The target is a bacterial amidohydrolase-related domain-containing protein, possibly shown as a single domain: MLVDLHCCLGEDLDVKSSSEDIITYMGKHNISKAVLSTLGKGFIHHFVEENQKILNLINLFQEKFIGFCSVNPWFDNSIDELRKRVVSDGFKGVVFNPSLQGFKVFSPLIEPLIDTCVLLKIPVYFYSGTSYYDLPLDMALLAKKYPQVNFVIGQMGTSDFWMDIEPSLQLAKNLYIETSVNPNTDLLKDVVYHFGPERIIFGTGYPYTDPEYELLKIKLCNFNKKEVDLIMHENAMRLLGY

The starting design is a 77-residue helical minibinder: SFEYEKRKVVYLLKNGYDNSALIAILMILRRFERKGKLSEAAKYYHKQLTKAAKAGDQRGIRYAAKKAEKEVRKLKQ

Predicted structure:
């Protein structure tokens, strides 16, 4: 059983991801479940509409799709939208893109939404790796402030901040990394060695990446069967409350 | 930026991080392939590197990654 924690639905500048596209790559690679998120401009003004598109697919393909909703902290309706999507619509987490949404991950602006996540008992996924906005170390500080919430450093800090991953994981036990985008197999091996495989969750980052190469990345780490089972599905299912 | 991404590939190869370099190169080559921007040489080394990676051939990976990196260096965004 393979679970993809980070799969984007929609259209952005040079990429397109329809439900048909997603089902196709899932079938090709034997991925049983994918967590759907919005992408690009969907994080800014139209998060209600994008959440509705995701909900429609979750309802249509309940065995395949799980939802992370998005909300923009600058908008007055963000708490109500988050609560509705989780309580009424069955979304299993929330995703933020701090650089696109224009907020610093460790700042007062996000705190009412994280307080809501404490009450709803859902994880928080952050895109990472943009200076000022979404630094892994700042996510660790937020995770220390909110030990009741599990936080995911999306994309392993990307190419710019991957060196901050291990210090961040050292600072907070409720912090996880999601594997997409970052090519660094040696970092993954070091994290398993120093912190254990329980801190790593597989994701493809589709459509910005090729799932074939994201899977090949994990294969080349040469993890044992227990480590692979944790990284590829057990950690995600536990994070999501299954 | 893409110029920084290219420099990171060189760093990974020089320091013996062959599998990380391999994945970085494959991601770049796939991205440019989807845009129709690969030369015939880049397409050839993309295929060779992919075959070595799927076989788990570490010496083949290192050799093909060095050849493929030279093609990556020529790419412009």

The site combines a target loop running from V181 to N184, the adjoining helical residues T185 and D186, and a helix bearing E212, Y213, L216, K217 and L220. Nearby lie S159, D160, W162 and D210. The binder lays its second helix across this surface, flanked by its first and third. All structures and binding outcomes here are computed, and none has been checked by experiment.

Each step makes one or more swaps in the binder and is compared with the reference, the best design so far.

Q: What happens with A24I, in the second helix?

A: Predicted binding is sharply reduced, and the starting design remains the reference. Both side chains rest against target P183, but with isoleucine the binder's S20 loses its hydrogen bond to N184 and its backbone bond to T185. The bulkier, branched residue probably keeps the helix from settling close to the loop.

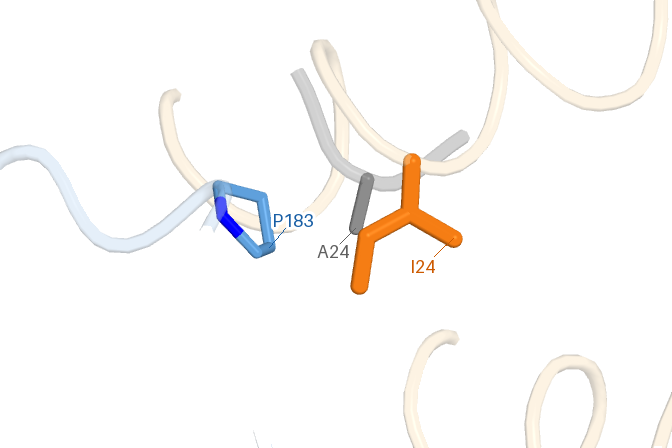
A24I beside target P183, with the old side chain in gray, the new one in orange and target residues in blue. Here and below, any dashes link polar atoms that lie close in one sampled model; the discussion ignores those that don't recur across predictions.

Q: What about Q48A, in the third helix?

A: The swap is predicted to be neutral and is not kept. Neither glutamine nor alanine makes lasting contact with the target, and both suit a helix.

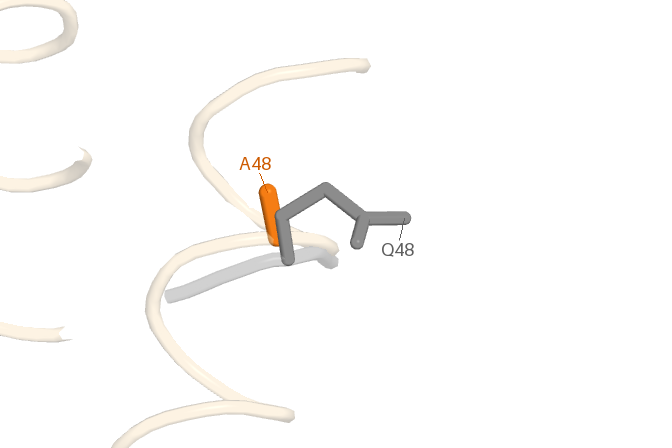
Q48A, with no target residue near enough to draw.

Q: How does the pair K8I and L26P fare?

A: The modelled interface deteriorates badly, so the reference stands. In the first helix, K8 bonded to the backbone of target S159 and lay against W162, whereas isoleucine only grazes W162. P26 still meets target Y213, but proline lacks a backbone NH and may distort the second helix. Binder S20 again loses its hold on N184, and new hydrogen bonds from S1 and R30 evidently do not compensate.

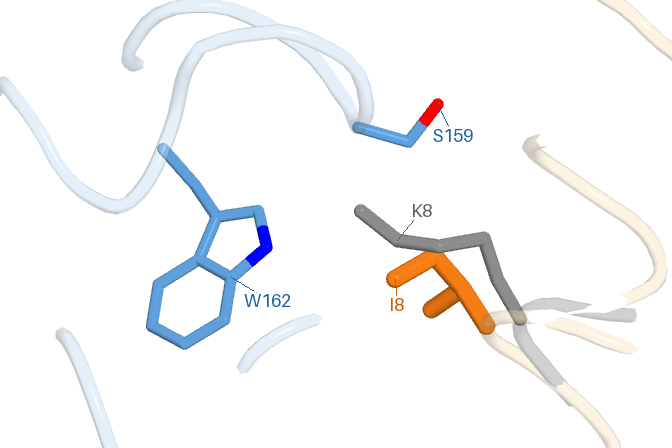
K8I with target S159 and W162.

Q: What does L12F do in the first helix?

A: Predicted binding is improved, and this becomes the reference. Leucine had no stable contact, while phenylalanine reaches target N184, which binder S20 stops packing against. The larger, flat ring likely helps by covering more of the loop.

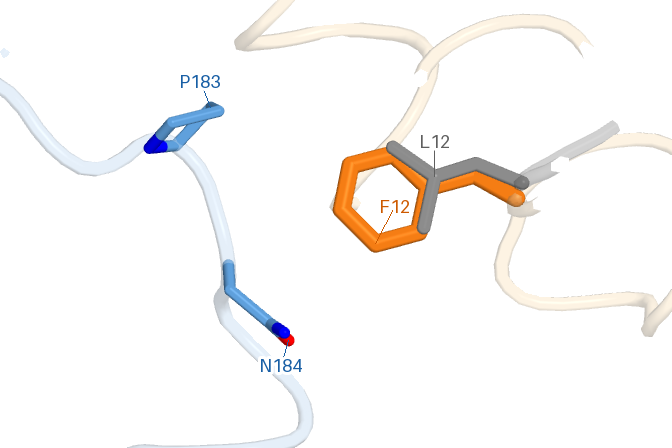
L12F with target P183 and N184.

Q: And D18N together with A65L?

A: The pair is predicted to stabilize the complex, and both swaps are carried forward. Neither position, in the second and fourth helices respectively, touches the target before or after. Elsewhere, binder T50 gains a hydrogen bond to target Y213 and the K54 backbone bonds to K219, while M27 leaves V181. Removing a negative charge near an acidic site or repacking the binder might help, but the contacts do not settle the cause.

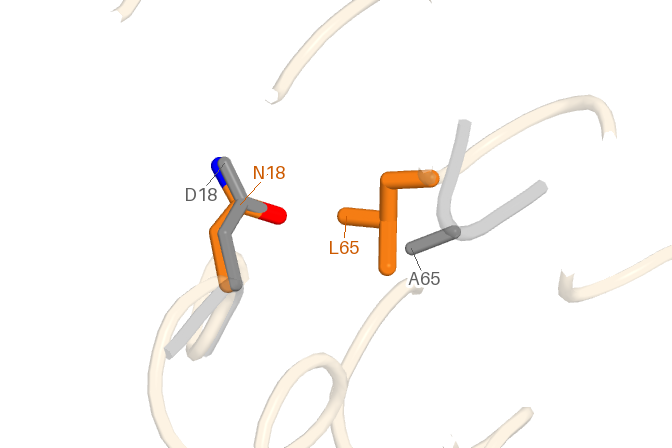
D18N and A65L, with no target residue close enough to show.

Q: What comes of Y11N, F12Y, S20D and R34Q?

A: This variant is far inferior by the score and is dropped. S20 made hydrogen bonds with target N184, T185 and D186, whereas aspartate bonds only to T185 and puts a negative charge beside D186. N11 gives up the tyrosine's contact with W162, position 12 shifts from N184 to P183, and Q34 loses the salt bridge to D210. Charge repulsion is a plausible contributor among these losses.

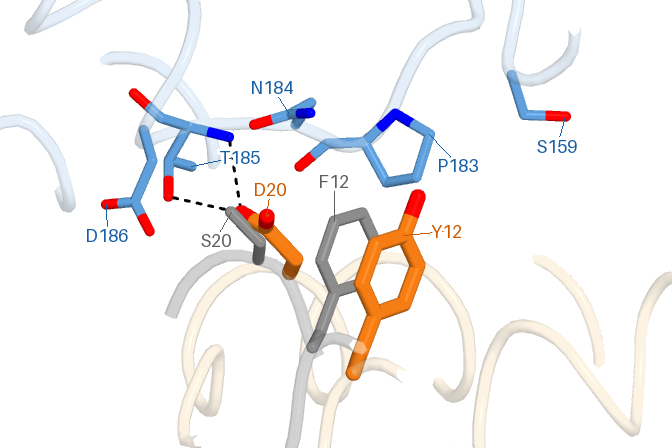
S20D and F12Y with target P183, N184, T185 and D186.

Q: How does M27Y play out in the second helix?

A: Predicted binding is essentially unchanged, so methionine stays. It touched only target P183, while tyrosine also reaches V181, Y213 and E214 and hydrogen-bonds to E214 and K217. However, binder L22, R30 and T50 lose packing against L220, D210 and Y213 respectively, which may cancel the gain.

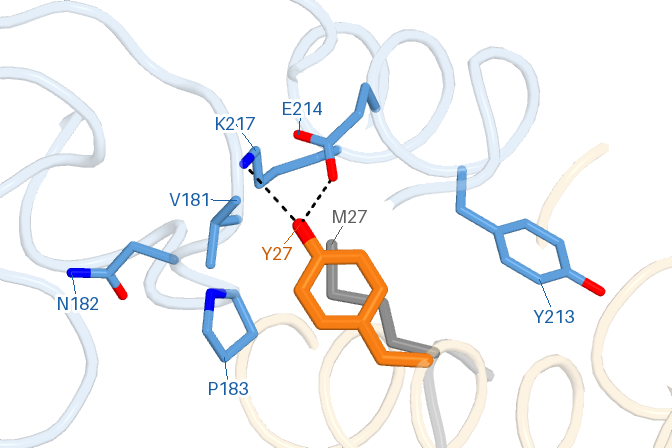
M27Y among target V181, P183, Y213, E214 and K217.

Q: What if Y11F, N19S, S20M and L22H are combined?

A: The set is predicted to be strongly deleterious and is discarded. The binder no longer has a reliable modelled position, so its new contacts cannot be read. In the reference, Y11 covers target W162, N19 and L22 lie against L220, and S20 bonds to N184 through D186. Methionine cannot replace the serine hydroxyl, though any of these swaps may contribute.

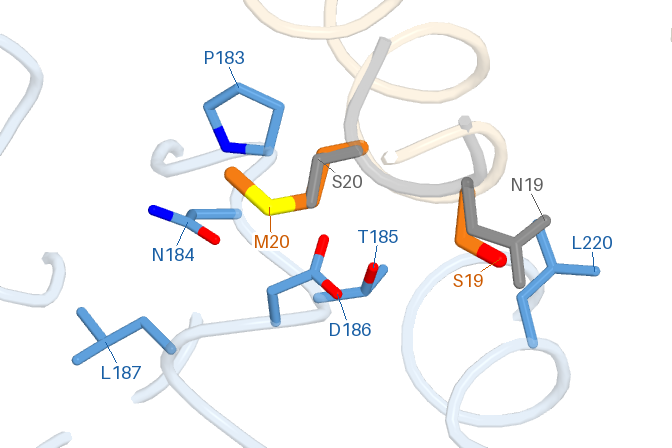
S20M and N19S, overlaid on the earlier design's pose, near target N184, T185, D186 and L220.

Q: Where do Y17R and R30V lead?

A: The modelled interface is about as good as before, and the reference is retained. R17, in the loop before the second helix, lies against target D186 as tyrosine did. V30 still touches Y213 but loses arginine's hydrogen bond to it and the salt bridges to D210 and E212. Those bridges may be worth little, as exposed ion pairs often are, or R17 may offset their loss.

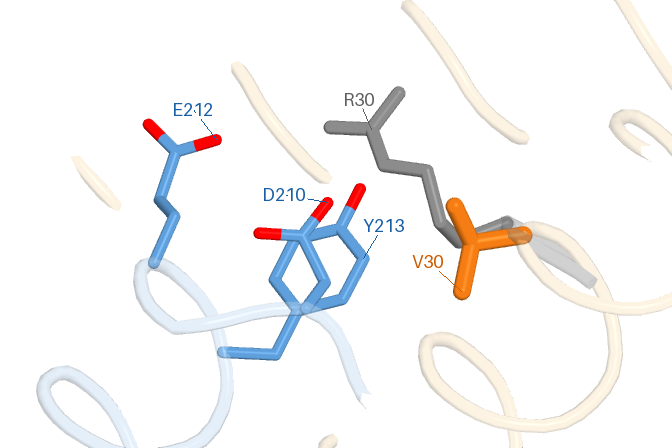
R30V with target D210, E212 and Y213.

Q: What is the effect of L26V?

A: Predicted binding holds steady, and the swap is not adopted. Valine packs against target Y213 as leucine did, and binder M27 now touches that ring too. A smaller hydrophobic side chain seems sufficient here.

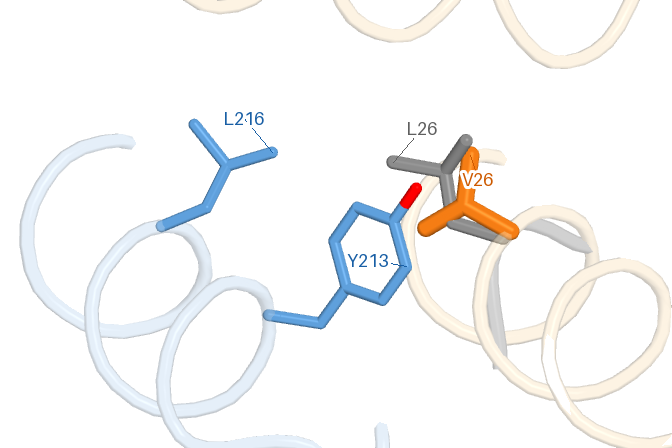
L26V with target Y213 and L216.

Q: How do K8R, M27Y, E40K and H46S fare together?

A: The combination is superior by the score, and all four swaps enter the reference. Position 8 moves from target W162 to P183, which binder F12 now also touches. Y27 again reaches from V181 to Y213 and bonds to E214 and K217. Position 40, in the third helix, remains out of contact, and S46 gives up histidine's hydrogen bond to Y213. Binder R30 and R34 lose salt bridges to E212 and D210 respectively.

Since M27Y alone was predicted to be neutral, the gain appears to need at least one companion swap. Perhaps the small serine eases crowding around Y213, or K40 suits the site's negative charge.

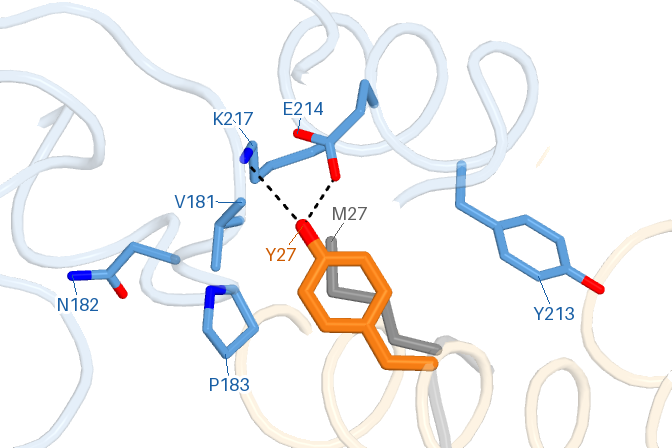
M27Y with target V181, P183, Y213, E214 and K217.

Q: What does K54Y do in the third helix?

A: It is predicted to be neutral, leaving the reference as it is. Lysine formed a salt bridge with target E212. Tyrosine instead bonds to the backbone of E212 and L216 and lies against both and K219, apparently an even trade of charge pairing for surface coverage.

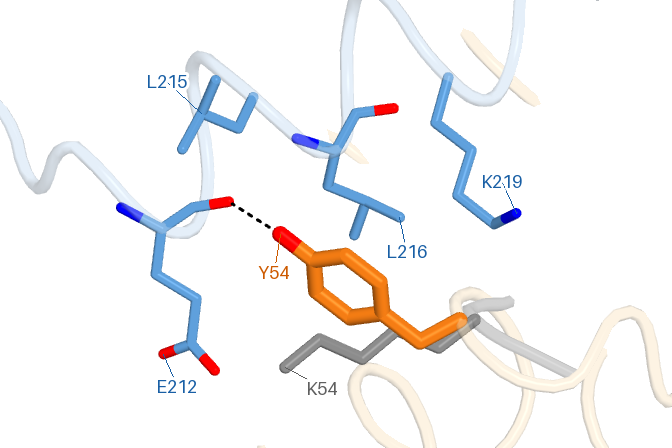
K54Y with target E212, L216 and K219.

Q: What about Y17E with S20K?

A: Predicted binding is reduced, and neither swap is kept. K20 forms a salt bridge with target D186 but loses serine's hydrogen bonds, while E17 replaces a ring resting on D186 with a like charge. Binder Y4 also loses its hold on S159, and R8 leaves P183. The new bridge seems too little to cover these costs.

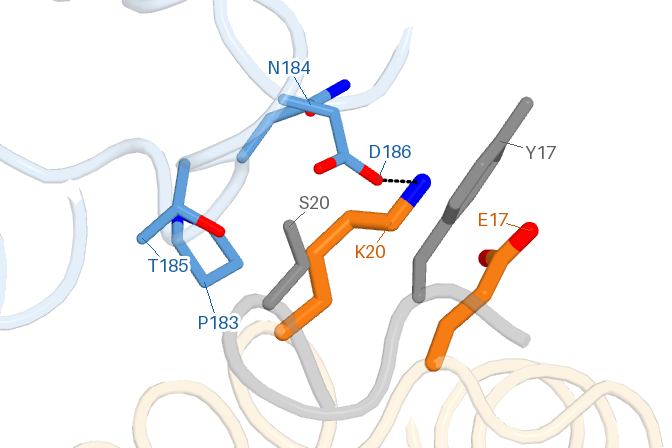
S20K and Y17E near target N184, T185 and D186.

Q: How does I23V fare at the middle of the interface?

A: The design is about level with the reference by the score, so isoleucine stays. The shorter valine keeps target P183 and K217 but no longer reaches L216 or L220, and binder F12 slips off P183. The remaining hydrophobic packing appears to be enough.

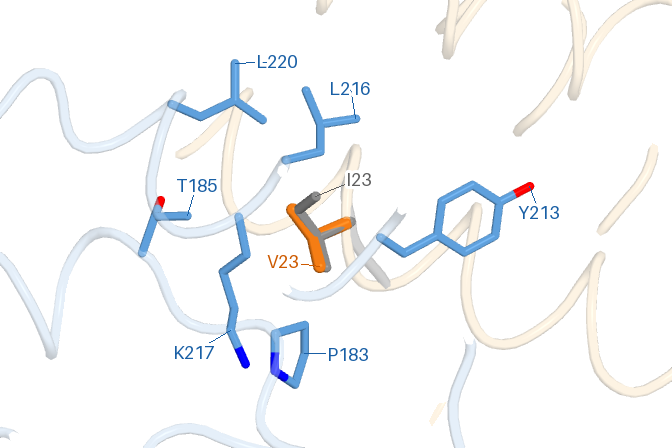
I23V with target P183, L216, K217 and L220.

Q: What follows from Y4N, Y11R, Y17I and S20L?

A: These swaps are predicted to destabilize the complex greatly and are set aside. N4 and R11 lose the tyrosines' contacts with target S159 and W162, and I17 only brushes D186. L20 touches P183 and N184 but has no hydroxyl for hydrogen bonding. Binder R8 and F12 also leave that loop, suggesting that the first helix has pulled away, even as R34 finds new partners in target D14, V15 and Y208.

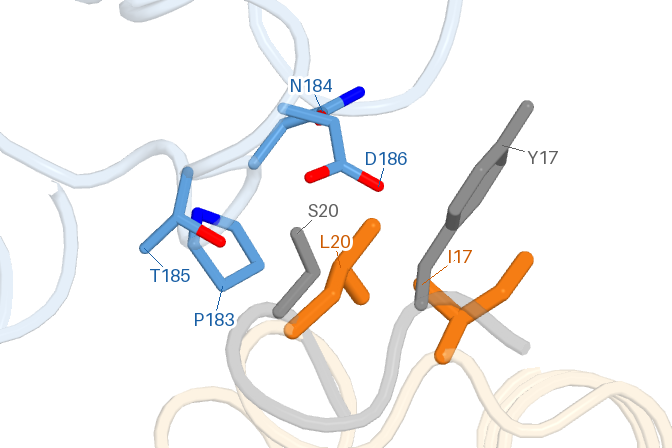
S20L and Y17I with target P183, N184, T185 and D186.

Q: And F12W, I23V, R30N and A53Y?

A: The modelled interface deteriorates markedly, and the reference stays. W12 keeps target P183 and N184, V23 again loses L216 and L220, and N30 touches Y213 without arginine's bonds to it and D210. Y53 extends alanine's contact with L216 to K219 and L220, while binder Y4 and R8 lose theirs. Earlier steps tolerated I23V and the loss of R30, so crowding by the larger rings is a reasonable suspect, though unproven.

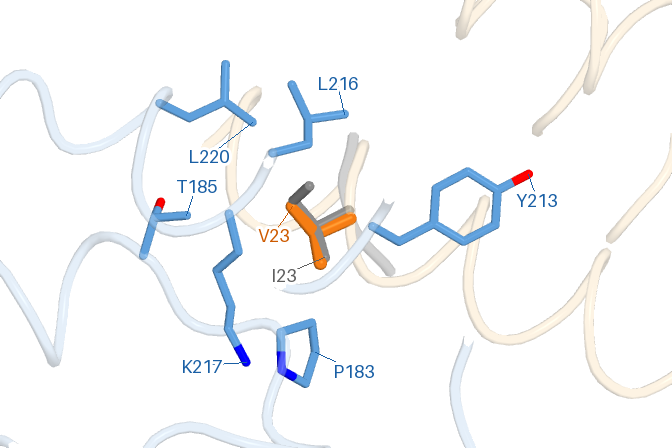
I23V amid target P183, L216, K217 and L220.

Q: What happens with Y11F, I23L, L26V and K54V?

A: Predicted binding is greatly reduced, so none is carried forward. F11 and V26 preserve the contacts with target W162 and Y213, but L23 loses L216 and V54 gives up the E212 salt bridge. Binder S20 also loses its backbone bond to T185. Similar losses at positions 23 and 54 were tolerated singly, so the contacts do not fully explain the drop.

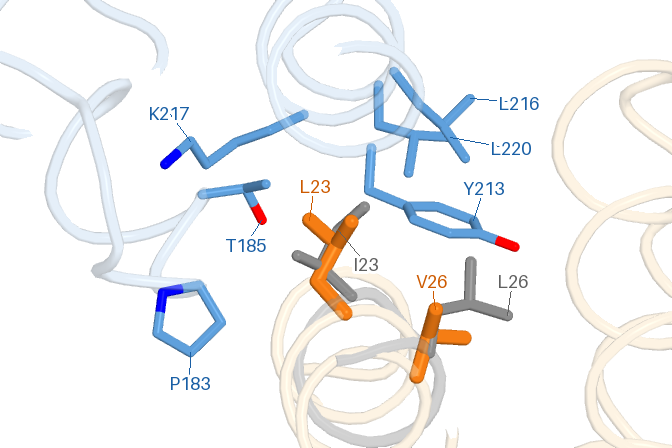
I23L and L26V with target P183, Y213, L216, K217 and L220.

Q: How do S20H, A24P, L26Y and S46L turn out?

A: The variant is far inferior by the score and is not kept. No dependable bound arrangement emerges. Histidine replaces the serine bonded to target N184 through D186, proline enters the helix facing P183, and positions 26 and 46 both grow beside Y213. Crowding and helix distortion are both plausible.

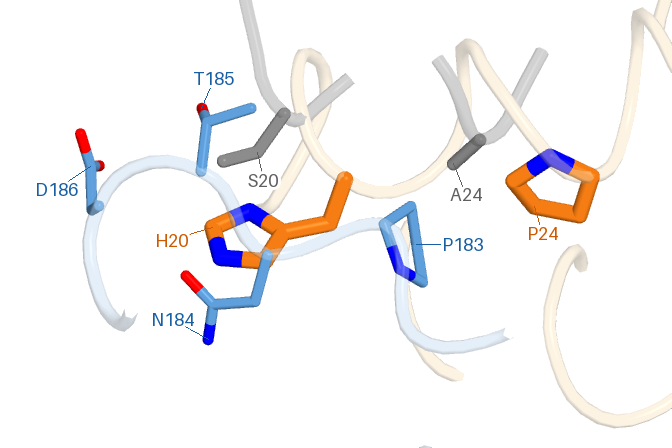
S20H and A24P near target P183, N184, T185 and D186.

The best design overall comes from step 11 and carries K8R, L12F, D18N, M27Y, E40K, H46S and A65L. Its predicted binding is greatly improved over the start, and its interface is modelled with confidence.

Its sequence is: SFEYEKRRVVYFLKNGYNNSALIAILYILRRFERKGKLSKAAKYYSKQLTKAAKAGDQRGIRYALKKAEKEVRKLKQ

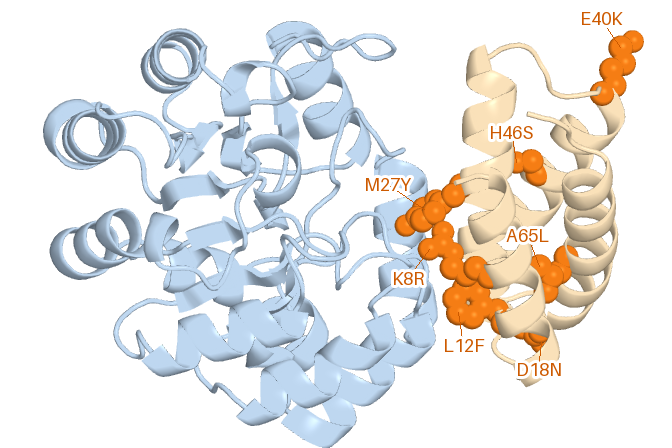
The final complex, with the target in pale blue, the binder in pale orange and side chains that differ from the start as orange spheres.

For this target, the predictions favor a helix seated closely against P183 through D186, with a small hydrogen-bonding serine at binder position 20 and a small alanine at 24. Every variant replacing either had weaker predicted binding, although only A24I was tested alone. They also favor phenylalanine at 12 over target N184, the only gain traced to a single swap.

Hydrophobic binder residues at 22, 23 and 26 cover target L220, L216 and Y213, with valine tolerated at either 23 or 26. Binder Y4, Y11 and Y17 rest on target S159, W162 and D186, and Y27 spans the loop and helix, though it brings no predicted gain alone. The salt bridges from binder R30 and K54 appear replaceable.

The predictions argue against bulk at 20 and 24, proline within the second helix, and acidic side chains beside target D186, with the caution that most of this evidence comes from swaps made in groups.